# Fitting an antibody to a PIN domain nuclease

How can one binder satisfy both a run of acidic side chains and the greasy patch beside it? Carboxylates are costly to bury without hydrogen-bond partners, while nonpolar surfaces favor close packing away from water. This site, on a PIN domain nuclease from Lentisphaerota, presents both.

Target sequence: MIILDTDICIELLRGNKQIIKKRSETEEPIGISFITVGELYYGAAKSVKPEYNTMLVEKFLLTALIFGSSCDSMKRFGQMKAELEKEGLRLADADLLVASIVQSASGTLVTGNTKHFSRIKALPVVNWLR

Starting antibody Fv: VH: EVQLVESGGGLVQPGGSLRLSCATSGYDDDTLSVHWVRQAPGKGLEWVASIRLSDGKTNYNQRFKGRFTISLDKSKRTAYLQMNSLRAEDTAVYYCASFSYSPFGYWGQGTLVTVSS VL: DIQMTQSPSSLSASVGDRVTITCRASQSNSSSSKHVVHWYQQKPGKAPKVLISYNDKLQSGVPSRFSGSGSGTDFTLTISSLQPEDFATYYCQHLWRGAWTFGQGTKVEIK

Predicted structure:
């Protein structure tokens, strides 16, 4: 299961040819977290054309599985946050929520920010922007 | 908007061959693949084959065991289904359909293939 | 290889009835149990029409009385209050690695 981070979704909506090609080669449905859904709606709401950009987001959301929270993903979130704190590392809760949802789905996170997420053990990460 | 029009159906004898065409006005940036789906009279939908627009990768329903071949001519905006060694059970309406990022794809009106002596 | 089994194969119902159609995938593939099912309506002599995509996403122009639900291997199409125009055959469909697999269909008839 491939789950796209917000930055990748934004590049799809902007028409980035490399990202569009990568998605066209993915034969299974893609996933996104509810965190990404919220971030996409936030970006549309604050944009110069909020009605138009909200419509683009809604059209995109029809083409993806949306992953919510579960007891399993939230247990993973707690464990992940505690482990990073023991190592003196901190990530935003939004990033930890995304990572824990991906991990719970046994998925691979697709993001342009692989160094950011590499701090999280046992999280498969790939970068479609390279 | 995408419009799909199938053609090339007709009456053919068992063991014969037929090539179906699916012409479209817009295999556009949103279209990922083109599919053939058939429906025998009074029966359900049966997927036949697909071709991916980006690289021409094909997928087949194993039930047809190499008797059918899908292809794409991007310059003519036309997908084809070559059907060989036709049997009576291949009698059906054959639909072409597009699959896209946006919900789902346009369907043609279908073309009837009748395999009968 | 995934088989999609619909039930029932046919049903008779009255206008205003709640109708439920189920679809089951034969097994989980790969690392995740998450299957994606689309629902189609087909009227006699017409091409199929998508009603619901990605398990539960209502398509533009489809009445809100249609809804989809389910996860894992079990999926449901519900018509909350059957209307005369809803007499048709309904198909579930799974997409996996570029292949489509249809259920055998459910014919909805008026009493």
């Amino acid at each position: 299961m491939i789950i796209l981070d917000t930055d990748i979704c934004i590049e799809l909506l902007r028409g980035n040819k490399q990202i569009i090609k990568k998605r066209s080669e993915t034969e299974e449905p893609i996933g996104i977290s509810f965190i990404t859904v919220g971030e996409l709606y936030y970006g549309a709401a604050k944009s110069v054309k909020p009605e138009y950009n909200t419509m683009l987001v809604e059209k995109f959301l029809l083409t993806a599985l949306i992953f919510g929270s579960s007891c399993d993903s939230m247990k993973r979130f707690g464990q992940m946050k505690a482990e990073l704190e023991k190592e003196g590392l901190r990530l935003a809760d939004a990033d930890l929520l995304v990572a824990s949802i991906v991990q719970s789905a046994s998925g691979t996170l697709v993001t342009g920010n692989t160094k950011h997420f590499s701090r999280i053990k046992a999280l498969p990460v790939v970068n479609w922007l390279r | 908007e995408v419009q799909l029009v199938e053609s090339g159906g007709g009456l053919v004898q068992p063991g014969g061959s037929l090539r179906l065409s699916c012409a479209t006005s817009g295999y556009d940036d949103d279209t990922l693949s083109v599919h053939w789906v058939r429906q025998a009279p009074g029966k359900g939908l049966e997927w036949v084959a697909s071709i991916r627009l980006s690289d021409g990768k094909t997928n087949y329903n194993q039930r047809f065991k190499g008797r059918f071949t899908i292809s794409l001519d991007k310059s003519k905006r036309t997908a084809y289904l070559q059907m060989n060694s036709l049997r009576a059970e291949d009698t059906a309406v054959y639909y072409c359909a597009s699959f896209s990022y946006s919900p789902f794809g346009y369907w043609g009106q279908g073309t009837l293939v009748t395999v009968s002596s | 290889d995934i088989q999609m089994t619909q039930s029932p194969s046919s049903l008779s119902a009255s206008v205003g009835d709640r109708v439920t159609i189920t679809c089951r995938a034969s097994q989980s593939n790969s690392s995740s149990s998450k299957h994606v099912v689309h629902w189609y309506q087909q009227k006699p002599g017409k091409a199929p029409k998508v009603l619901i995509s990605y398990n539960d996403k209502l398509q533009s122009g489809v009445p809100s009385r249609f809804s989809g639900s389910g996860s894992g291997t079990d999926f449901t199409l519900t018509i909350s209050s059957l209307q005369p125009e809803d007499f048709a055959t309904y198909y579930c469909q799974h997409l996996w690695r570029g292949a489509w697999t249809f259920g055998q269909g459910t014919k909805v008839e008026i009493k």

The structures and every effect on binding come from computation, not from measurement. Numbering runs sequentially along each chain, and antibody residues are marked heavy-chain or light-chain.

At the start, the heavy chain mainly meets the target's R23, S24, E25 and E27, while the light chain covers P29 and much of L62 to F67. Each trial alters the parent sequence, meaning the best design so far.

## Light-chain L95Y

Does this swap in CDR-L3 affect predicted binding? It seems to: binding improves, and the swap is kept.

The leucine only grazes target E27, whereas tyrosine lies against E27, E28 and P29, plausibly because its flat ring covers more of the loop. The pose also shifts. Heavy-chain R52 and K57 lose their salt bridges to E27, while heavy-chain H35 and S54 gain hydrogen bonds to E27 and E25, respectively.

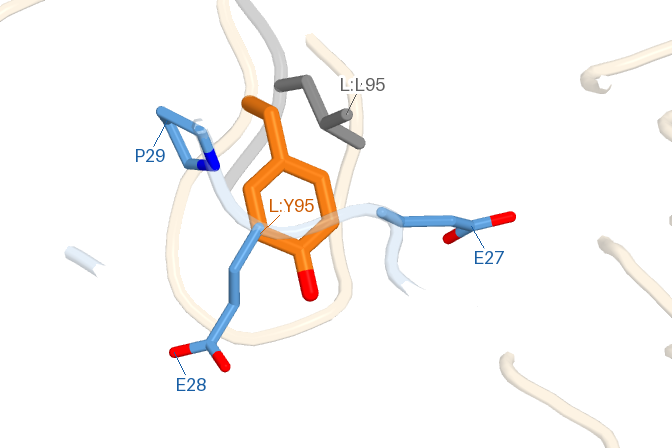
Light-chain L95Y beside target E27, E28 and P29, with the old side chain in gray (laid onto the new pose), the new in orange and the target in blue. These views use one predicted model apiece and draw its polar contacts as dashes; only those that persist from model to model count as bonds in the text.

## Heavy-chain L32G

Is this CDR-H1 variant predicted to bind more tightly or more loosely than the parent sequence? More tightly, so it carries forward.

The leucine has no steady contact in the shifted pose, and glycine only brushes target S24 and E25. Heavy-chain D30 gains contact with K21, while heavy-chain T31 leaves S24. The contacts explain little, though removing bulk may let the loop settle.

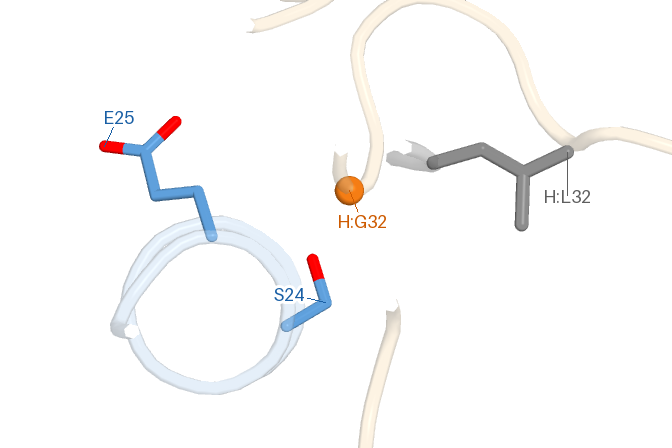
Heavy-chain L32G near target S24 and E25.

## Heavy-chain S100E + light-chain K57Y

Where does this pair stand in predicted binding? Behind the parent sequence.

Heavy-chain position 100, in CDR-H3, skims target S24 before and after, and light-chain position 57, in CDR-L2, still rests on L62. Another acid may be unwelcome near this acidic stretch, but the contacts single out neither swap.

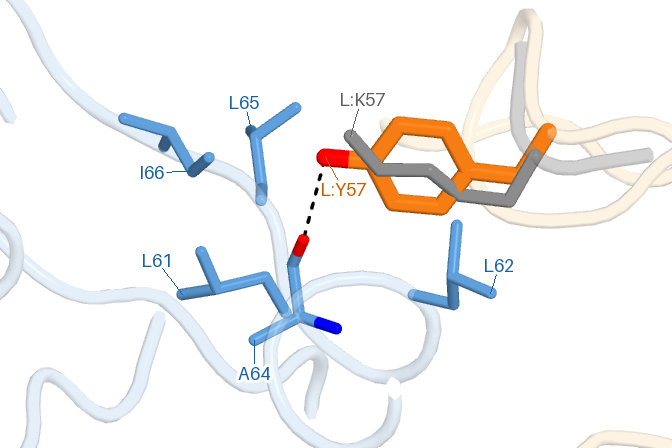
Light-chain K57Y with target L61, L62, A64, L65 and I66.

## Light-chain S32A

What is the computed outcome of this CDR-L1 swap? No meaningful shift, and the parent sequence stays.

Serine hydrogen-bonds to target S106, while alanine merely grazes A105 and S106. The bond appears dispensable, perhaps because water serves as well.

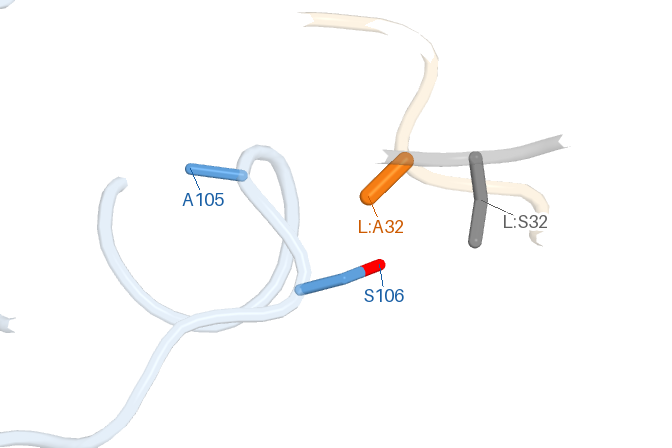
Light-chain S32A near target A105 and S106.

## Light-chain Y95N

Does asparagine here improve predicted binding? No, it makes it far worse.

It keeps contact with target E27 but gives up the ring's packing on E28 and P29. A small polar group apparently cannot replace that broad surface.

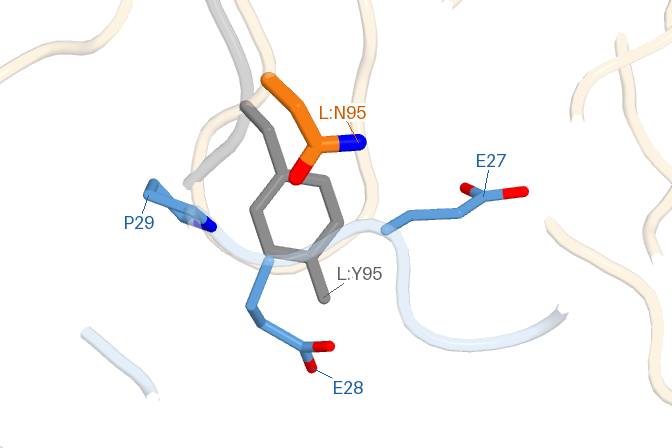
Light-chain Y95N beside target E27, E28 and P29.

## Heavy-chain G32L + light-chain Y95V

Do these swaps affect modelled binding? They seem to: it weakens sharply.

Valine scarcely reaches target E27, the restored leucine meets S24, and the pose moves. Heavy-chain K57 regains its salt bridge to E27, but heavy-chain S33 and H35 lose their hydrogen bonds to it. Both swaps undo earlier gains, so both may contribute.

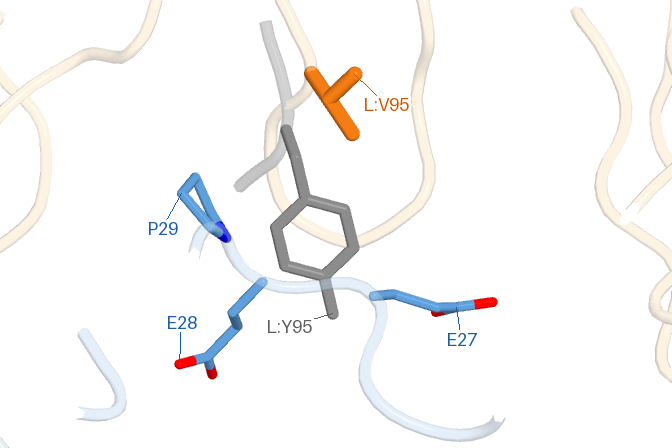
Light-chain Y95V beside target E27, E28 and P29.

## Light-chain Y95F

Is the phenylalanine variant predicted to be tighter or looser? Neither; it roughly matches the parent sequence, which is retained.

The ring still covers target E27 and E28, although the P29 contact and the heavy-chain H35 bond to E27 disappear. Light-chain Y54 picks up I30. The ring seems to matter more than the hydroxyl.

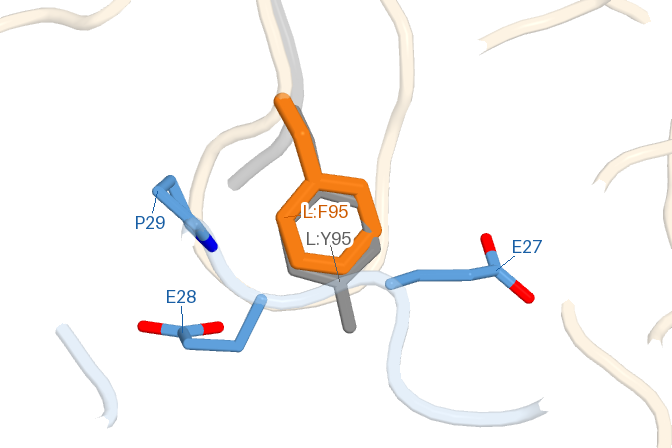
Light-chain Y95F beside target E27, E28 and P29.

## Heavy-chain G32L + S100E

Where do the predictions place this pair? Behind the parent sequence.

Leucine loses glycine's light touch on target S24 and E25. Glutamate, replacing a serine that skims S24, only grazes R23 and S24, and light-chain W100 loses its hydrogen bond to E27. Leucine has already fared worse than glycine, so the glutamate's share is uncertain.

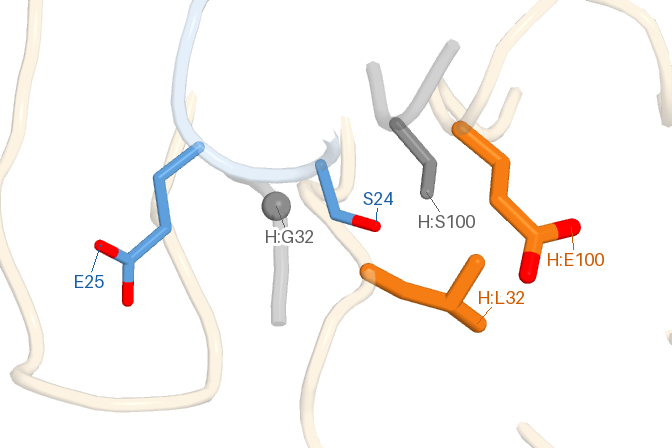
Heavy-chain G32L and S100E near target S24 and E25.

## Light-chain Y95R

What does arginine here do to predicted binding? It reduces it.

Arginine packs against target E27 and E28 and forms a salt bridge with E27, but misses P29. Since phenylalanine also misses P29 at no evident cost, the likelier explanation is that an ion pair does not repay the loss of an aromatic ring.

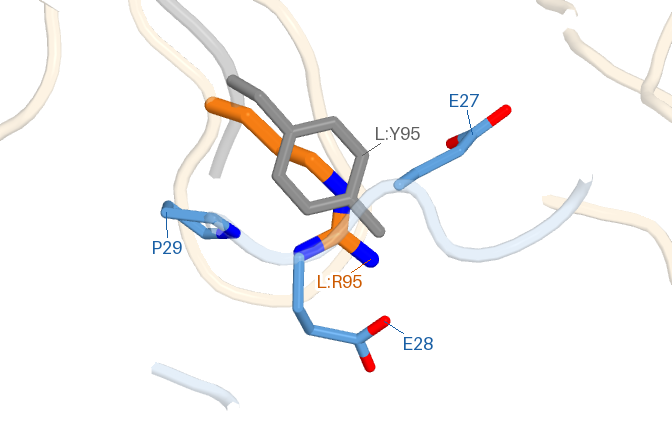
Light-chain Y95R beside target E27, E28 and P29.

## Heavy-chain S50D + S100T

Does this pair improve computed binding? No, it makes it worse.

In CDR-H2, a serine that grazes target E27 becomes an aspartate with its like charge close by, and heavy-chain S33 loses its bond to E27. Threonine skims S24 just as serine does. Repulsion is a plausible cause, though neither swap is tested alone.

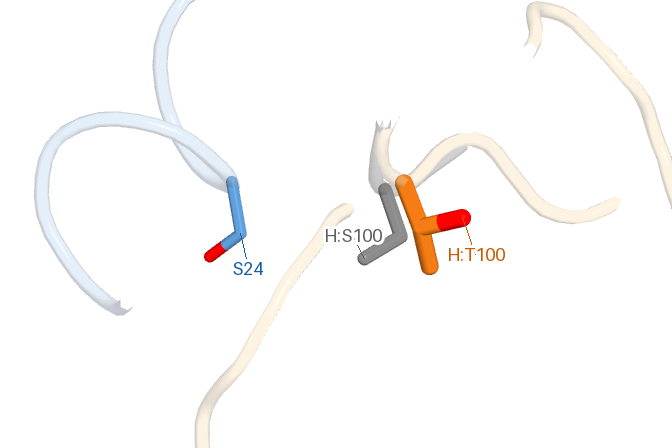
Heavy-chain S100T near target S24.

## Heavy-chain Y101W + S102I

Do these CDR-H3 swaps affect predicted binding? They seem to: binding improves, and both join the parent sequence.

Tyrosine rests on target R23 and S24. Tryptophan hydrogen-bonds to both and extends its packing to L12, I20, F60 and T63. Isoleucine reaches T63, where serine has no steady contact. Light-chain N55 also gains L65, and light-chain Q59 bonds to the L62 backbone. Burying more nonpolar surface probably helps, with the credit belonging to the pair.

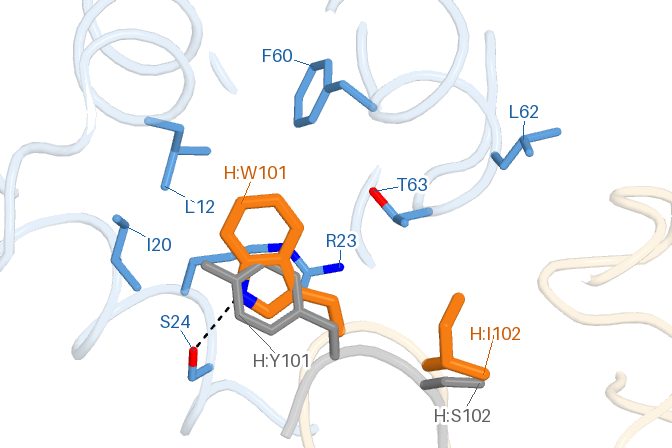
Heavy-chain Y101W and S102I among target L12, I20, R23, S24, F60, L62 and T63.

## Heavy-chain S54T + light-chain K57S

Is this variant expected to bind more tightly or more loosely? More loosely.

Threonine, in CDR-H2, preserves the hydrogen bond to target E25 and adds contact with K21. The light-chain lysine now lies across L61, L62 and I66, but serine reaches only L62. Losing the lysine's long hydrocarbon stem may be the cost, although the swaps are not separated.

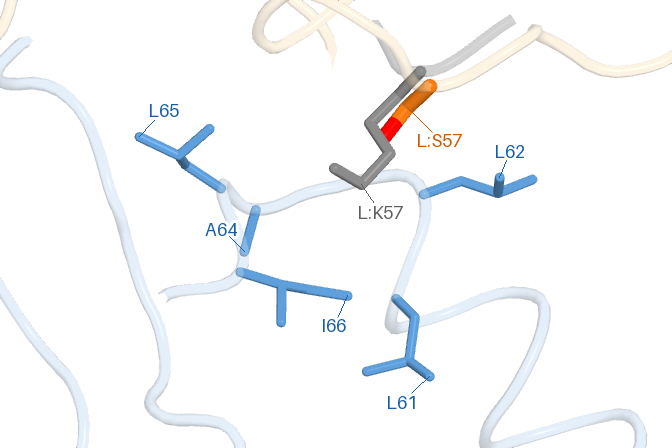
Light-chain K57S with target L61, L62, A64, L65 and I66.

## Heavy-chain I102N

Where does this variant stand in modelled binding? Behind the parent sequence.

Isoleucine's packing on target T63 gives way to glancing contact with L62 and T63, and light-chain N55 and Q59 lose their recent contacts. This single swap suggests that nonpolar bulk suits the position.

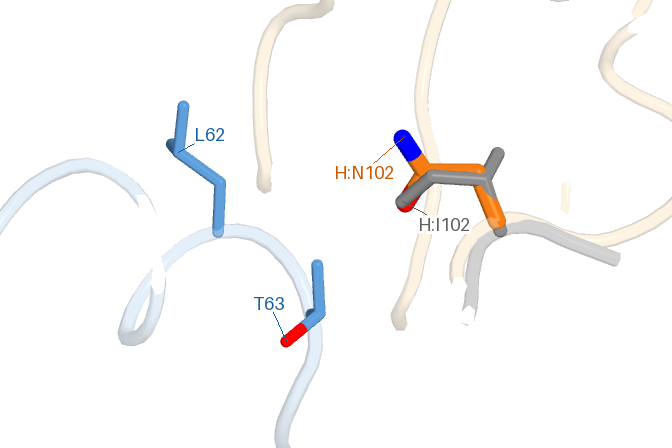
Heavy-chain I102N near target L62 and T63.

## Heavy-chain S33E + light-chain W100Y

What is the predicted outcome of this pair? A large reduction, with no reliable pose.

In the parent sequence, both residues, in CDR-H1 and CDR-L3 respectively, hydrogen-bond to target E27, and the tryptophan also packs against it. Glutamate could repel E27, and tyrosine could misplace a donor, but without a trustworthy structure these remain guesses.

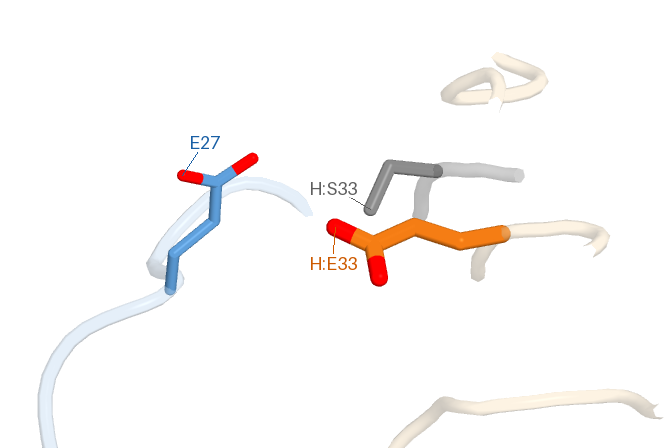
Heavy-chain S33E near target E27.

## What this target wants

The best design combines light-chain L95Y with heavy-chain L32G, Y101W and S102I. Its interface is confidently modelled, and its predicted binding is far better than the start's.

Final sequence: VH: EVQLVESGGGLVQPGGSLRLSCATSGYDDDTGSVHWVRQAPGKGLEWVASIRLSDGKTNYNQRFKGRFTISLDKSKRTAYLQMNSLRAEDTAVYYCASFSWIPFGYWGQGTLVTVSS VL: DIQMTQSPSSLSASVGDRVTITCRASQSNSSSSKHVVHWYQQKPGKAPKVLISYNDKLQSGVPSRFSGSGSGTDFTLTISSLQPEDFATYYCQHYWRGAWTFGQGTKVEIK

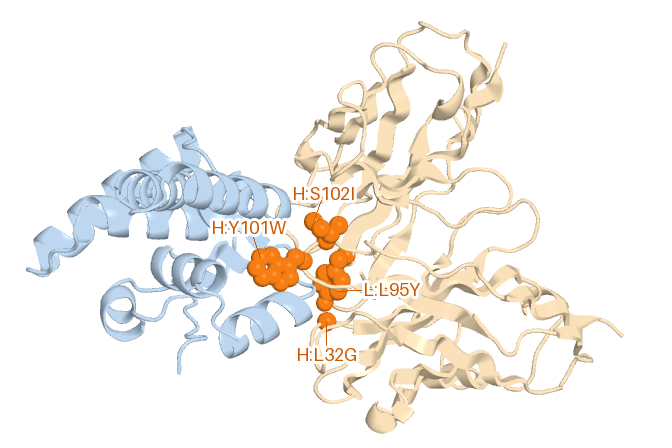
The final complex, with the target pale blue, the binder pale orange and side chains that differ from the start as orange spheres.

Around target E27, the predictions favor an aromatic ring, tyrosine or phenylalanine, at light-chain 95, alongside hydrogen-bond donors at heavy-chain S33 and H35 and light-chain W100. Heavy-chain S54 bonds to neighboring E25, and glycine suits heavy-chain 32 better than leucine.

On the nonpolar side, they favor heavy-chain W101 reaching L12, I20 and F60, paired with heavy-chain I102 against T63. Light-chain V36, Y54 and K57 cover much of L61 to I66, where the lysine's length appears useful.

The predictions disfavor asparagine or arginine at light-chain 95 and asparagine at heavy-chain 102. Added acids near target S24 and E27 are also best avoided: every variant carrying one fares worse, though each includes a second swap.